The target is the protein component of ribonuclease P from Pseudomonadota.

Target sequence: MPGPAADAQTGHRPQGFPIRLRLTRAADFEAVFKQGRRSADRLFTVLYRPSGFEHSRLGMTTSAKRLRTAVARNRVRRQVRESFRQGGIRDLGLDIVVLVRETAATATNADIRSSLAGHWRRLQRDMLPQS

Starting nanobody (VHH), numbered sequentially along the chain: QVQLVESGGGLVQAGGSLRLSCAASGLTFSTYTMGWFRQAPGKEREFVAAISRRGRTYYADSVKGRFTISRDNSKNTQYLQMNSLKPEDTAVYYCAASLFARPLRESEYGYWGQGTQVTVSS

The predicted pose of the binder on its target:
Amino acid sequence: MPGPAADAQTGHRPQGFPIRLRLTRAADFEAVFKQGRRSADRLFTVLYRPSGFEHSRLGMTTSAKRLRTAVARNRVRRQVRESFRQGGIRDLGLDIVVLVRETAATATNADIRSSLAGHWRRLQRDMLPQS
Amino acid sequence: QVQLVESGGGLVQAGGSLRLSCAASGLTFSTYTMGWFRQAPGKEREFVAAISRRGRTYYADSVKGRFTISRDNSKNTQYLQMNSLKPEDTAVYYCAASLFARPLRESEYGYWGQGTQVTVSS
């Protein structure tokens, strides 16, 4: 079933990104859009809410309207998936939707990695015990 | 698999007291903020109380001074002591759990119990 803008998700299973870590159902995307907390910067808006599982799930939206070439979309998707895999958020129990802004098309890979790492730190602060 | 199981609901006269319990399994209880929500017929589910992992408590204005939330991490259980009950407290009461530090909205809770009925008669 398609979700809102979720057709950007692939049916492929990249190494280290199994299907159970993917947000795929339209209703789950809608819940995150309507009810999630929000972290935003120049390159991405990241929406997140509890998943109901002990693991997190990742969804993302890219579109030709925002990222005009398939090469640009695939580059950003690869960077987002890799960052999710390594960013220390897989066990936070969150459904996470990454909204890719047009500015990501011309950002360097280093800028993209830095932006996503900042988002993951903010999500972690919401979940970590207060000192 | 996570389970939250409420108990202690029932019928009580106005001015009376009840103590709700919620036993949790399948999660590391001490890492969660625990909450209570309630839903009266025809109304939206509303926040009642929450207790953080470190014991800080939060209450809806309508129950402050009458209800007390507490937790016992050794028993994986949270409690809601409800005193001076009023007919408007009649609702299904739900236990909920969240990894957010201060989850005051229903949507910020990832695990829910089945609910226990509380009925306060005049």

All structures and binding outcomes here come from computed models of the complex, and none has been measured.

## Design 1: E108R

If the binder is given E108R, it is predicted to bind the target worse. In the starting design, Glu108 of the binder's CDR3 loop forms a salt bridge with target Arg37. Arginine reverses the charge, and the variant cannot be placed on the target with confidence. The likely cause is that an attraction has become a repulsion. The starting design remains the incumbent, meaning the best so far and the one on which the next mutation is made.

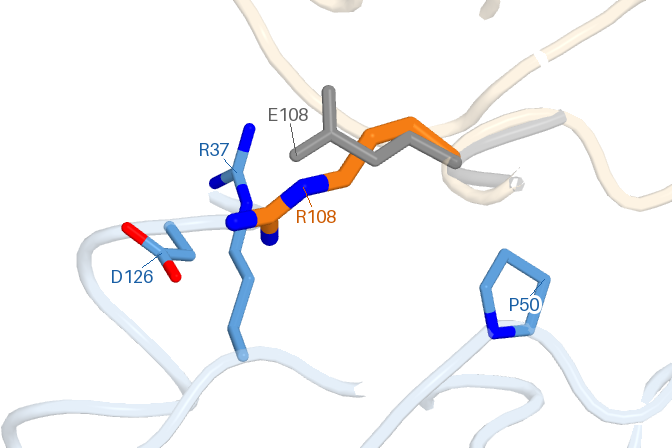
E108R laid onto the incumbent's pose, with the old side chain gray, the new one orange, and target Arg37, Pro50 and Asp126 blue. The close-ups each come from a single predicted structure, whose polar contacts are dashed; only those that persist from model to model count as bonds in the text.

## Design 2: R102W

R102W: a worse binder, by prediction. Arg102 in CDR3 only grazes target Arg37, yet with tryptophan there the complex has no reliable arrangement. So light a contact does not explain the loss, although a rigid, bulky ring may fit the loop less well than a flexible, charged chain. The mutation is dropped.

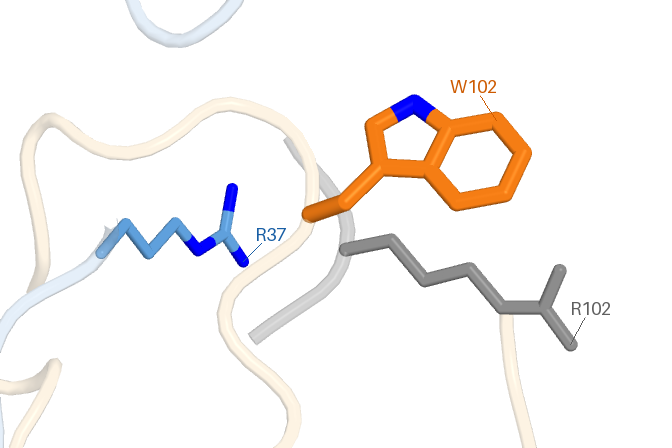
R102W beside target Arg37.

## Design 3: L27Y, L99F, R105L

This variant combines L27Y, L99F and R105L, and the computed verdict is destabilizing for binding. In the incumbent, CDR1 Leu27 brushes target Glu54, CDR3 Leu99 lightly meets target Leu92, Asp126 and Met127, and CDR3 Arg105 lies near the similarly charged target Arg37. Adding two aromatic rings and removing that charge leaves the binding geometry uncertain. No single mutation can be blamed, and none is kept.

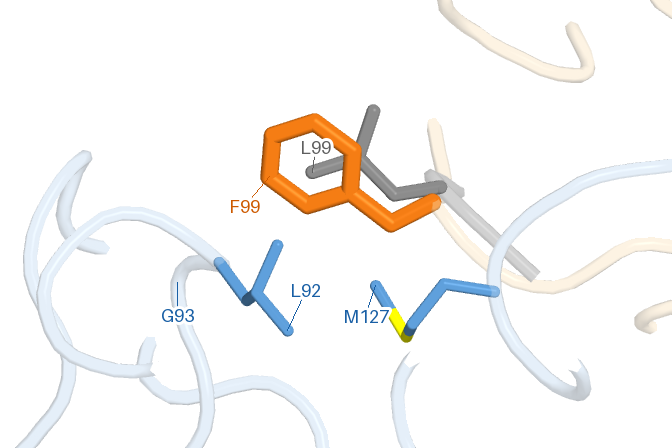
L99F with target Leu92, Gly93 and Met127.

## Design 4: R105E

When R105E is modeled, the complex with the target is destabilized. Binder Arg105 sits close to target Arg37, so glutamate could in principle turn a repulsion into a salt bridge. Instead, no dependable pose emerges, a result the contacts do not account for. Neighboring like charges are evidently not enough to mark a residue for replacement, and Arg105 stays.

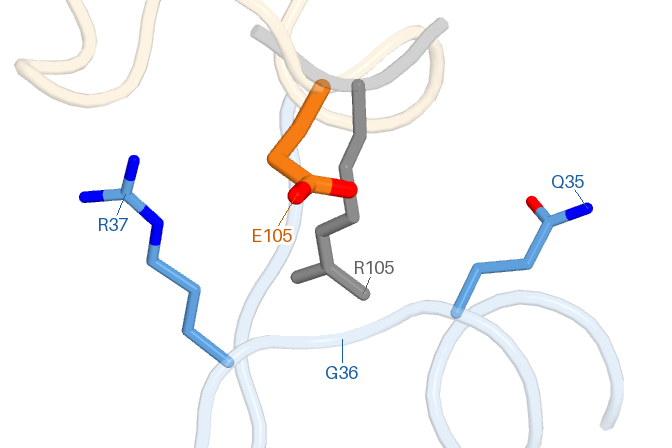
R105E laid onto the incumbent's pose, near target Gln35, Gly36 and Arg37.

## Design 5: L99F, R102K, G110L

After L99F, R102K and G110L, predicted binding is worse than the incumbent's. All three CDR3 positions start with marginal contacts: Leu99 with target Leu92, Asp126 and Met127, Arg102 with target Arg37, and Gly110 with target Pro50 and Gly52. The variant's placement is unresolved. Lysine preserves the charge, while the other two mutations add bulk that might crowd the loop, but their effects cannot be separated. The incumbent stands.

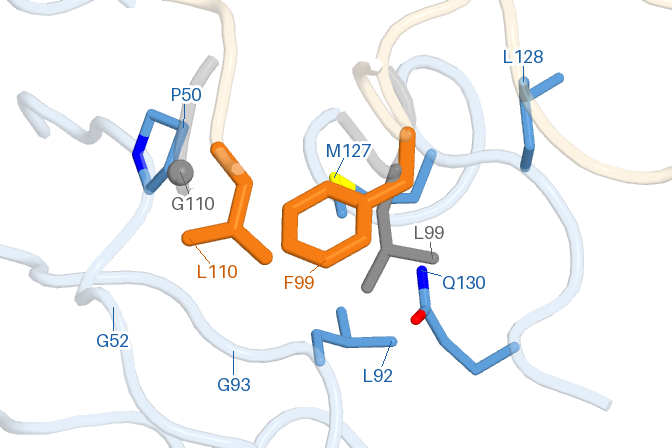
L99F and G110L among target Pro50, Gly52, Leu92, Met127 and their neighbors.

## Design 6: F100N

Given F100N, the binder is expected to bind less well. Phe100 in CDR3 nestles against target Arg37, Tyr48, Pro50, Leu94, Asp126 and Met127, which offer plenty of nonpolar surface to an aromatic ring. Asparagine is small and polar, and with it the binder finds no convincing position. It probably cannot cover this patch as the ring does. Phe100 is retained.

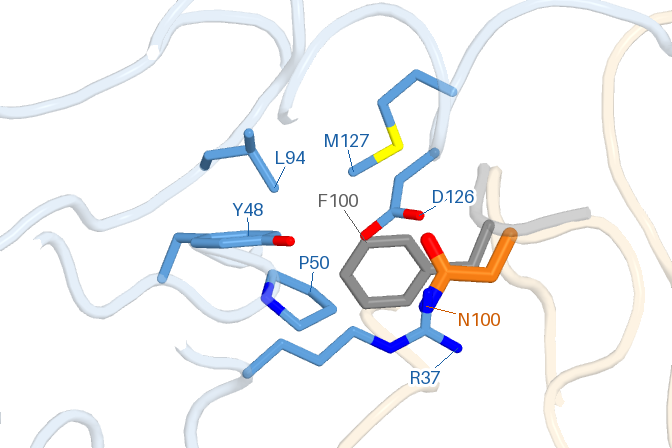
F100N laid onto the incumbent's pose, amid target Arg37, Tyr48, Pro50, Leu94, Asp126 and Met127.

## Design 7: E108Q

E108Q: a weaker binder in the model. Glutamine has nearly the shape of binder Glu108 and can still form hydrogen bonds, but it cannot make the salt bridge to target Arg37. The pose becomes uncertain, and the mutation is set aside. Since both neutralizing and reversing the charge do harm, the negative charge itself appears to matter.

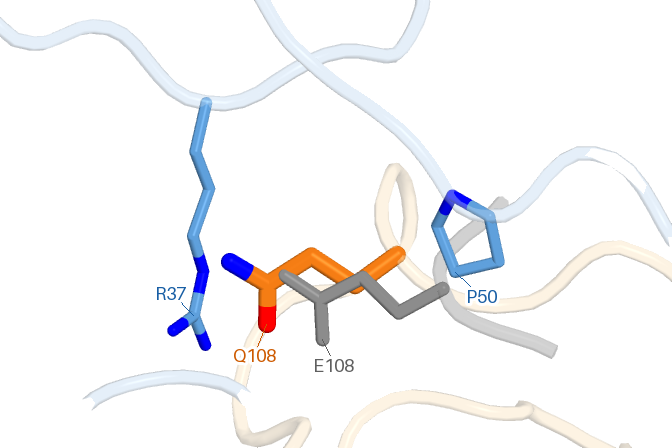
E108Q with target Arg37 and Pro50.

## Design 8: R54S, F100V, G110T

For the variant with R54S, F100V and G110T, the predicted verdict is weaker binding. CDR2 Arg54 only skims target Gln130 and Ser131, and binder Gly110 only skims target Pro50 and Gly52, whereas Phe100 is extensively packed. The variant has no trustworthy pose and is discarded. Valine may be too short to replace the ring despite being hydrophobic, though the accompanying mutations prevent a firm conclusion.

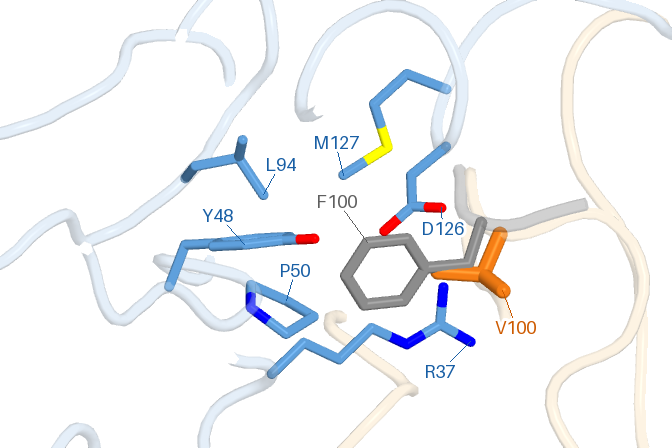
F100V laid onto the incumbent's pose, amid target Arg37, Tyr48, Pro50, Leu94, Asp126 and Met127.

## Design 9: G26N, L99F, S107T

When G26N, L99F and S107T are modeled together, the complex is less stable. CDR1 Gly26 just reaches target Glu54, while CDR3 Ser107 rests against target Gln35 and hydrogen-bonds to its backbone. No clear pose shows what the larger replacements do. Phenylalanine in place of the lightly engaged Leu99 has now appeared in three losing designs, which casts suspicion on it without isolating it. The incumbent is unchanged.

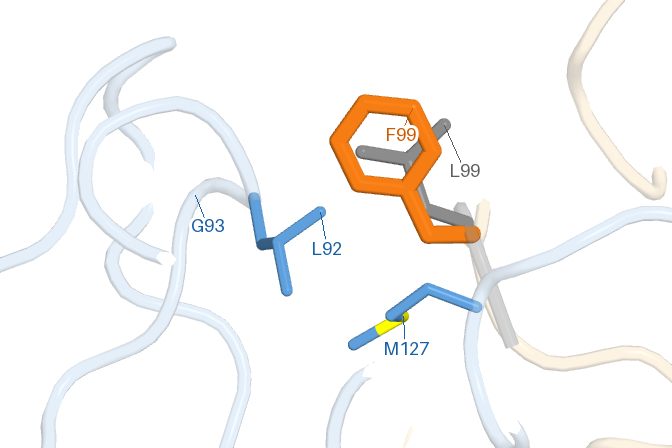
L99F laid onto the incumbent's pose, near target Leu92, Gly93 and Met127.

## Design 10: L99R

After L99R, predicted binding is better than the incumbent's. Where leucine made only glancing contacts, binder Arg99 packs against target Leu92 and Met127 and hydrogen-bonds to the backbone of target Asp91. Its own backbone also bonds to that of target Leu128. Arginine plausibly suits this spot because its long aliphatic stem can lie along nonpolar side chains while its polar tip reaches an exposed carbonyl. This design becomes the incumbent.

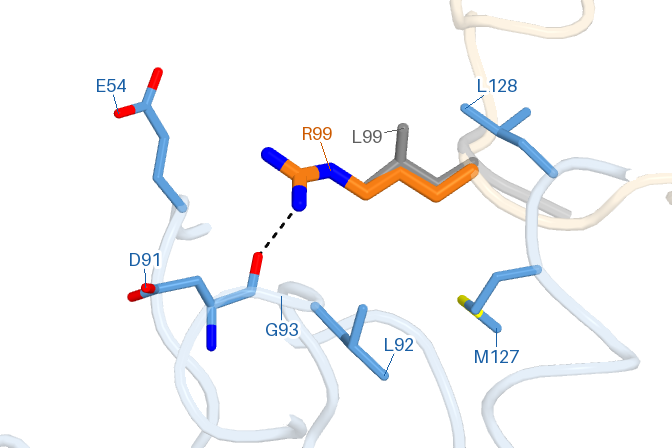
L99R with target Glu54, Asp91, Leu92, Gly93, Met127 and Leu128.

## Design 11: F100M, P103L, E108R

If the binder receives F100M, P103L and E108R, it is predicted to bind far worse. These CDR3 mutations exchange the well-packed Phe100 ring for a flexible chain, remove a loop-stiffening proline that grazes target Arg37, and reverse the charge that pairs with that same arginine. No credible pose remains. E108R was already harmful alone and probably contributes, while the share of the others is unknown. All three are dropped.

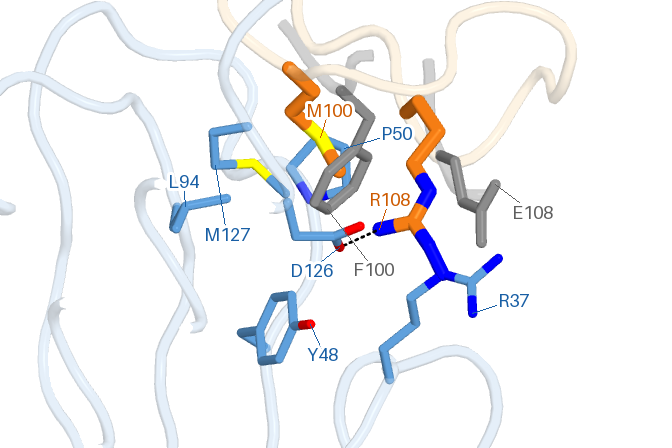
F100M and E108R with target Arg37, Tyr48, Pro50, Leu94, Asp126 and Met127.

## Design 12: E108D

E108D: a better binder, by prediction. Binder Asp108 makes a salt bridge with target Arg37 just as glutamate did, consistent with a need for negative charge here. The contacts alone do not explain the gain. Being one methylene shorter, aspartate may hold its carboxylate in a better position or give up less freedom on binding. E108D joins L99R in the incumbent.

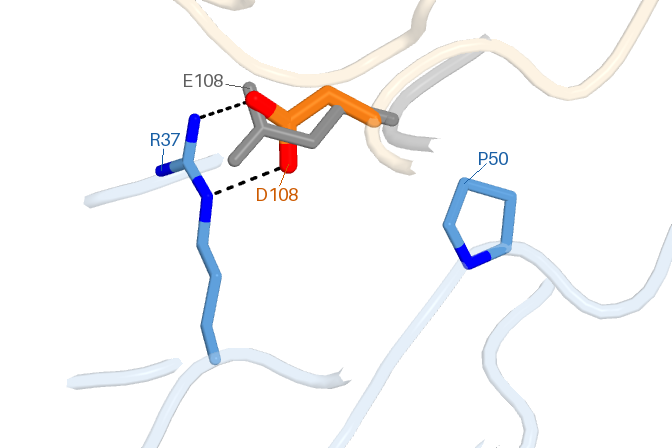
E108D with target Arg37 and Pro50.

## Design 13: S52F, R54G, S107G

This variant carries S52F, R54G and S107G, and the computed verdict is stabilizing for binding. Position 52 in CDR2 has no consistent target contact as either serine or phenylalanine. Binder Arg54, which by now packs against target Pro129, loses that contact as glycine. Binder Gly107 gives up serine's hydrogen bond to target Gln35 and only brushes Gln35, Arg49 and Pro50.

The gain appears next door, where binder Arg53 forms a new hydrogen bond to the backbone of target Met127. The glycines may let the loops settle differently, but no one mutation can take the credit. All three are carried forward.

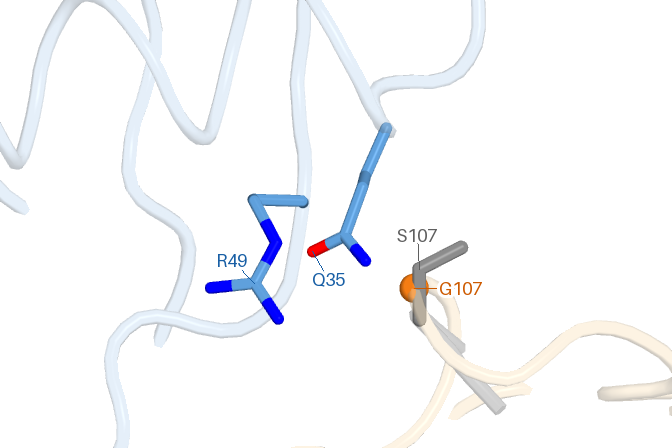
S107G beside target Gln35 and Arg49.

## Design 14: R53D, R56F, Y109T

When R53D, R56F and Y109T are modeled, the complex is greatly destabilized. In the incumbent's CDR2, Arg53 bonds to the backbone of target Met127 and lies against Pro129, while Arg56 bonds to the backbone of target Ser131. CDR3 Tyr109 has only faint contact with target Arg49 and Pro50. Neither aspartate nor phenylalanine can donate arginine's side-chain hydrogen bonds, which may help explain why no reliable pose is found, but Y109T could matter too. None is kept.

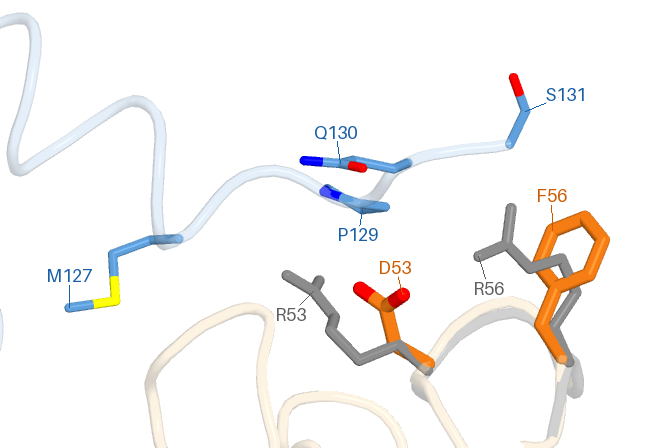
R53D and R56F laid onto the incumbent's pose, near target Met127, Pro129, Gln130 and Ser131.

## Design 15: Y109N

After Y109N alone, predicted binding is far worse than the incumbent's. Binder Tyr109 scarcely meets target Arg49 and Pro50, yet asparagine leaves the complex without a well-defined pose. Direct contacts do not explain so large a loss. One possibility is that the aromatic ring supports the shape of CDR3 and so positions its neighbors. Tyr109 stays.

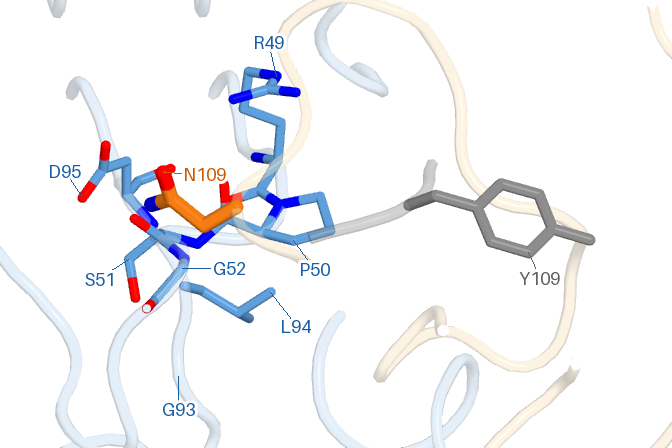
Y109N laid onto the incumbent's pose, with target Arg49, Pro50 and surrounding residues.

## Design 16: R53G, F100Y, G110S

Given R53G, F100Y and G110S, the binder is expected to bind worse. Here the pose shifts. Binder Gly53 loses arginine's hold on target Met127 and Pro129 and merely grazes Leu128. Binder Tyr100 gains a hydrogen bond to the backbone of target Tyr48 and still lies against Arg37, Tyr48, Pro50 and Met127, but no longer against Leu94 or Asp126. Binder Ser110 just reaches target Pro50.

The effects spread. Binder Arg99 trades its bond to target Asp91 and its packing with Leu92 for contact with Pro50 and bonds to the Leu128 backbone, and binder Tyr111 stops packing against target Gly52. The new contacts apparently do not repay those lost, and the incumbent holds.

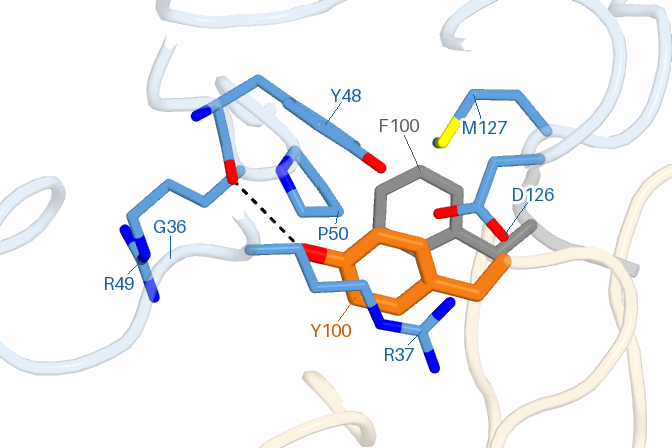
F100Y with target Arg37, Tyr48, Pro50, Asp126, Met127 and their neighbors.

## Design 17: A101P, R105M, G107R

A101P, R105M and G107R: a much worse binder in the model. In CDR3, Ala101 makes a backbone-to-backbone hydrogen bond with target Asp126 and sits against Leu128 and Pro129. Binder Arg105 now bonds to the backbone of target Gln35, and Gly107 lies lightly against target Gln35, Arg49 and Pro50. The variant cannot be placed reliably, and each mutation offers a possible cause: proline lacks a backbone NH, methionine lacks a side-chain donor, and arginine brings bulk and positive charge near target Arg49. All are rejected.

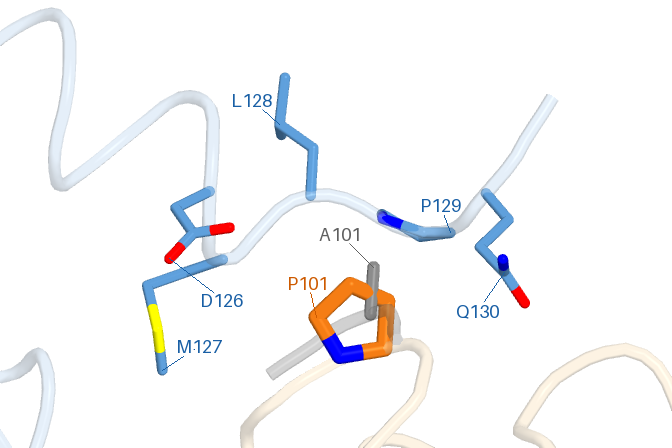
A101P beside target Asp126, Met127, Leu128, Pro129 and Gln130.

## The final design

The best design overall is design 13, which carries S52F, R54G, L99R, S107G and E108D. It is predicted to bind far better than the starting nanobody, and its interface is modeled with confidence.

Final sequence: QVQLVESGGGLVQAGGSLRLSCAASGLTFSTYTMGWFRQAPGKEREFVAAIFRGGRTYYADSVKGRFTISRDNSKNTQYLQMNSLKPEDTAVYYCAASRFARPLREGDYGYWGQGTQVTVSS

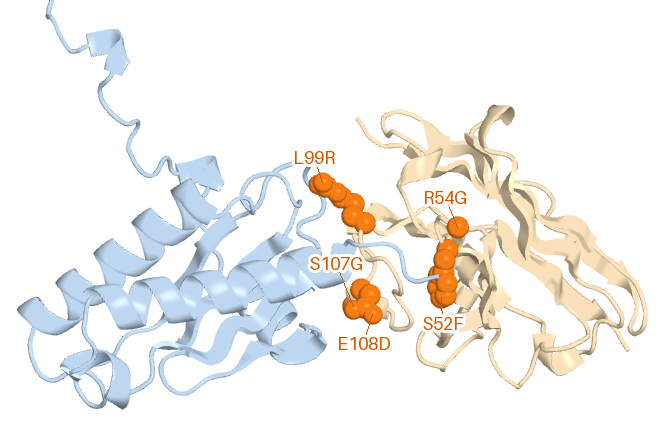
The whole final complex, with the target pale blue, the binder pale orange, and side chains that differ from the start as orange spheres.

## What this target wants from a binder

The predictions favor an interface carried mainly by CDR3. Position 100 does best with phenylalanine, spread over the patch around target Tyr48, Pro50, Leu94 and Met127. Position 108 needs a negative charge for target Arg37, with aspartate preferred to glutamate. At position 99, arginine combines packing against target Leu92 with hydrogen bonds to the backbone of Asp91 and Leu92.

Much of the remaining recognition also involves the target's backbone. Binder Arg53, Arg56 and Arg105 bond to it at Met127, Ser131 and Gln35 respectively, suggesting a preference for long hydrogen-bond donors. The small binder Ala101 pairs its backbone with that of target Asp126, and binder Tyr111 covers target Gly52.

The predictions argue against neutralizing or reversing the charge at binder position 108, and against asparagine at 100 or 109, tryptophan at 102 and glutamate at 105. Phenylalanine at 99, proline at 101 and the loss of Arg53 or Arg56 also look unfavorable, though they appear only in combinations. Light contact does not make a residue expendable, and the models favor keeping Tyr109 even though it hardly meets the target.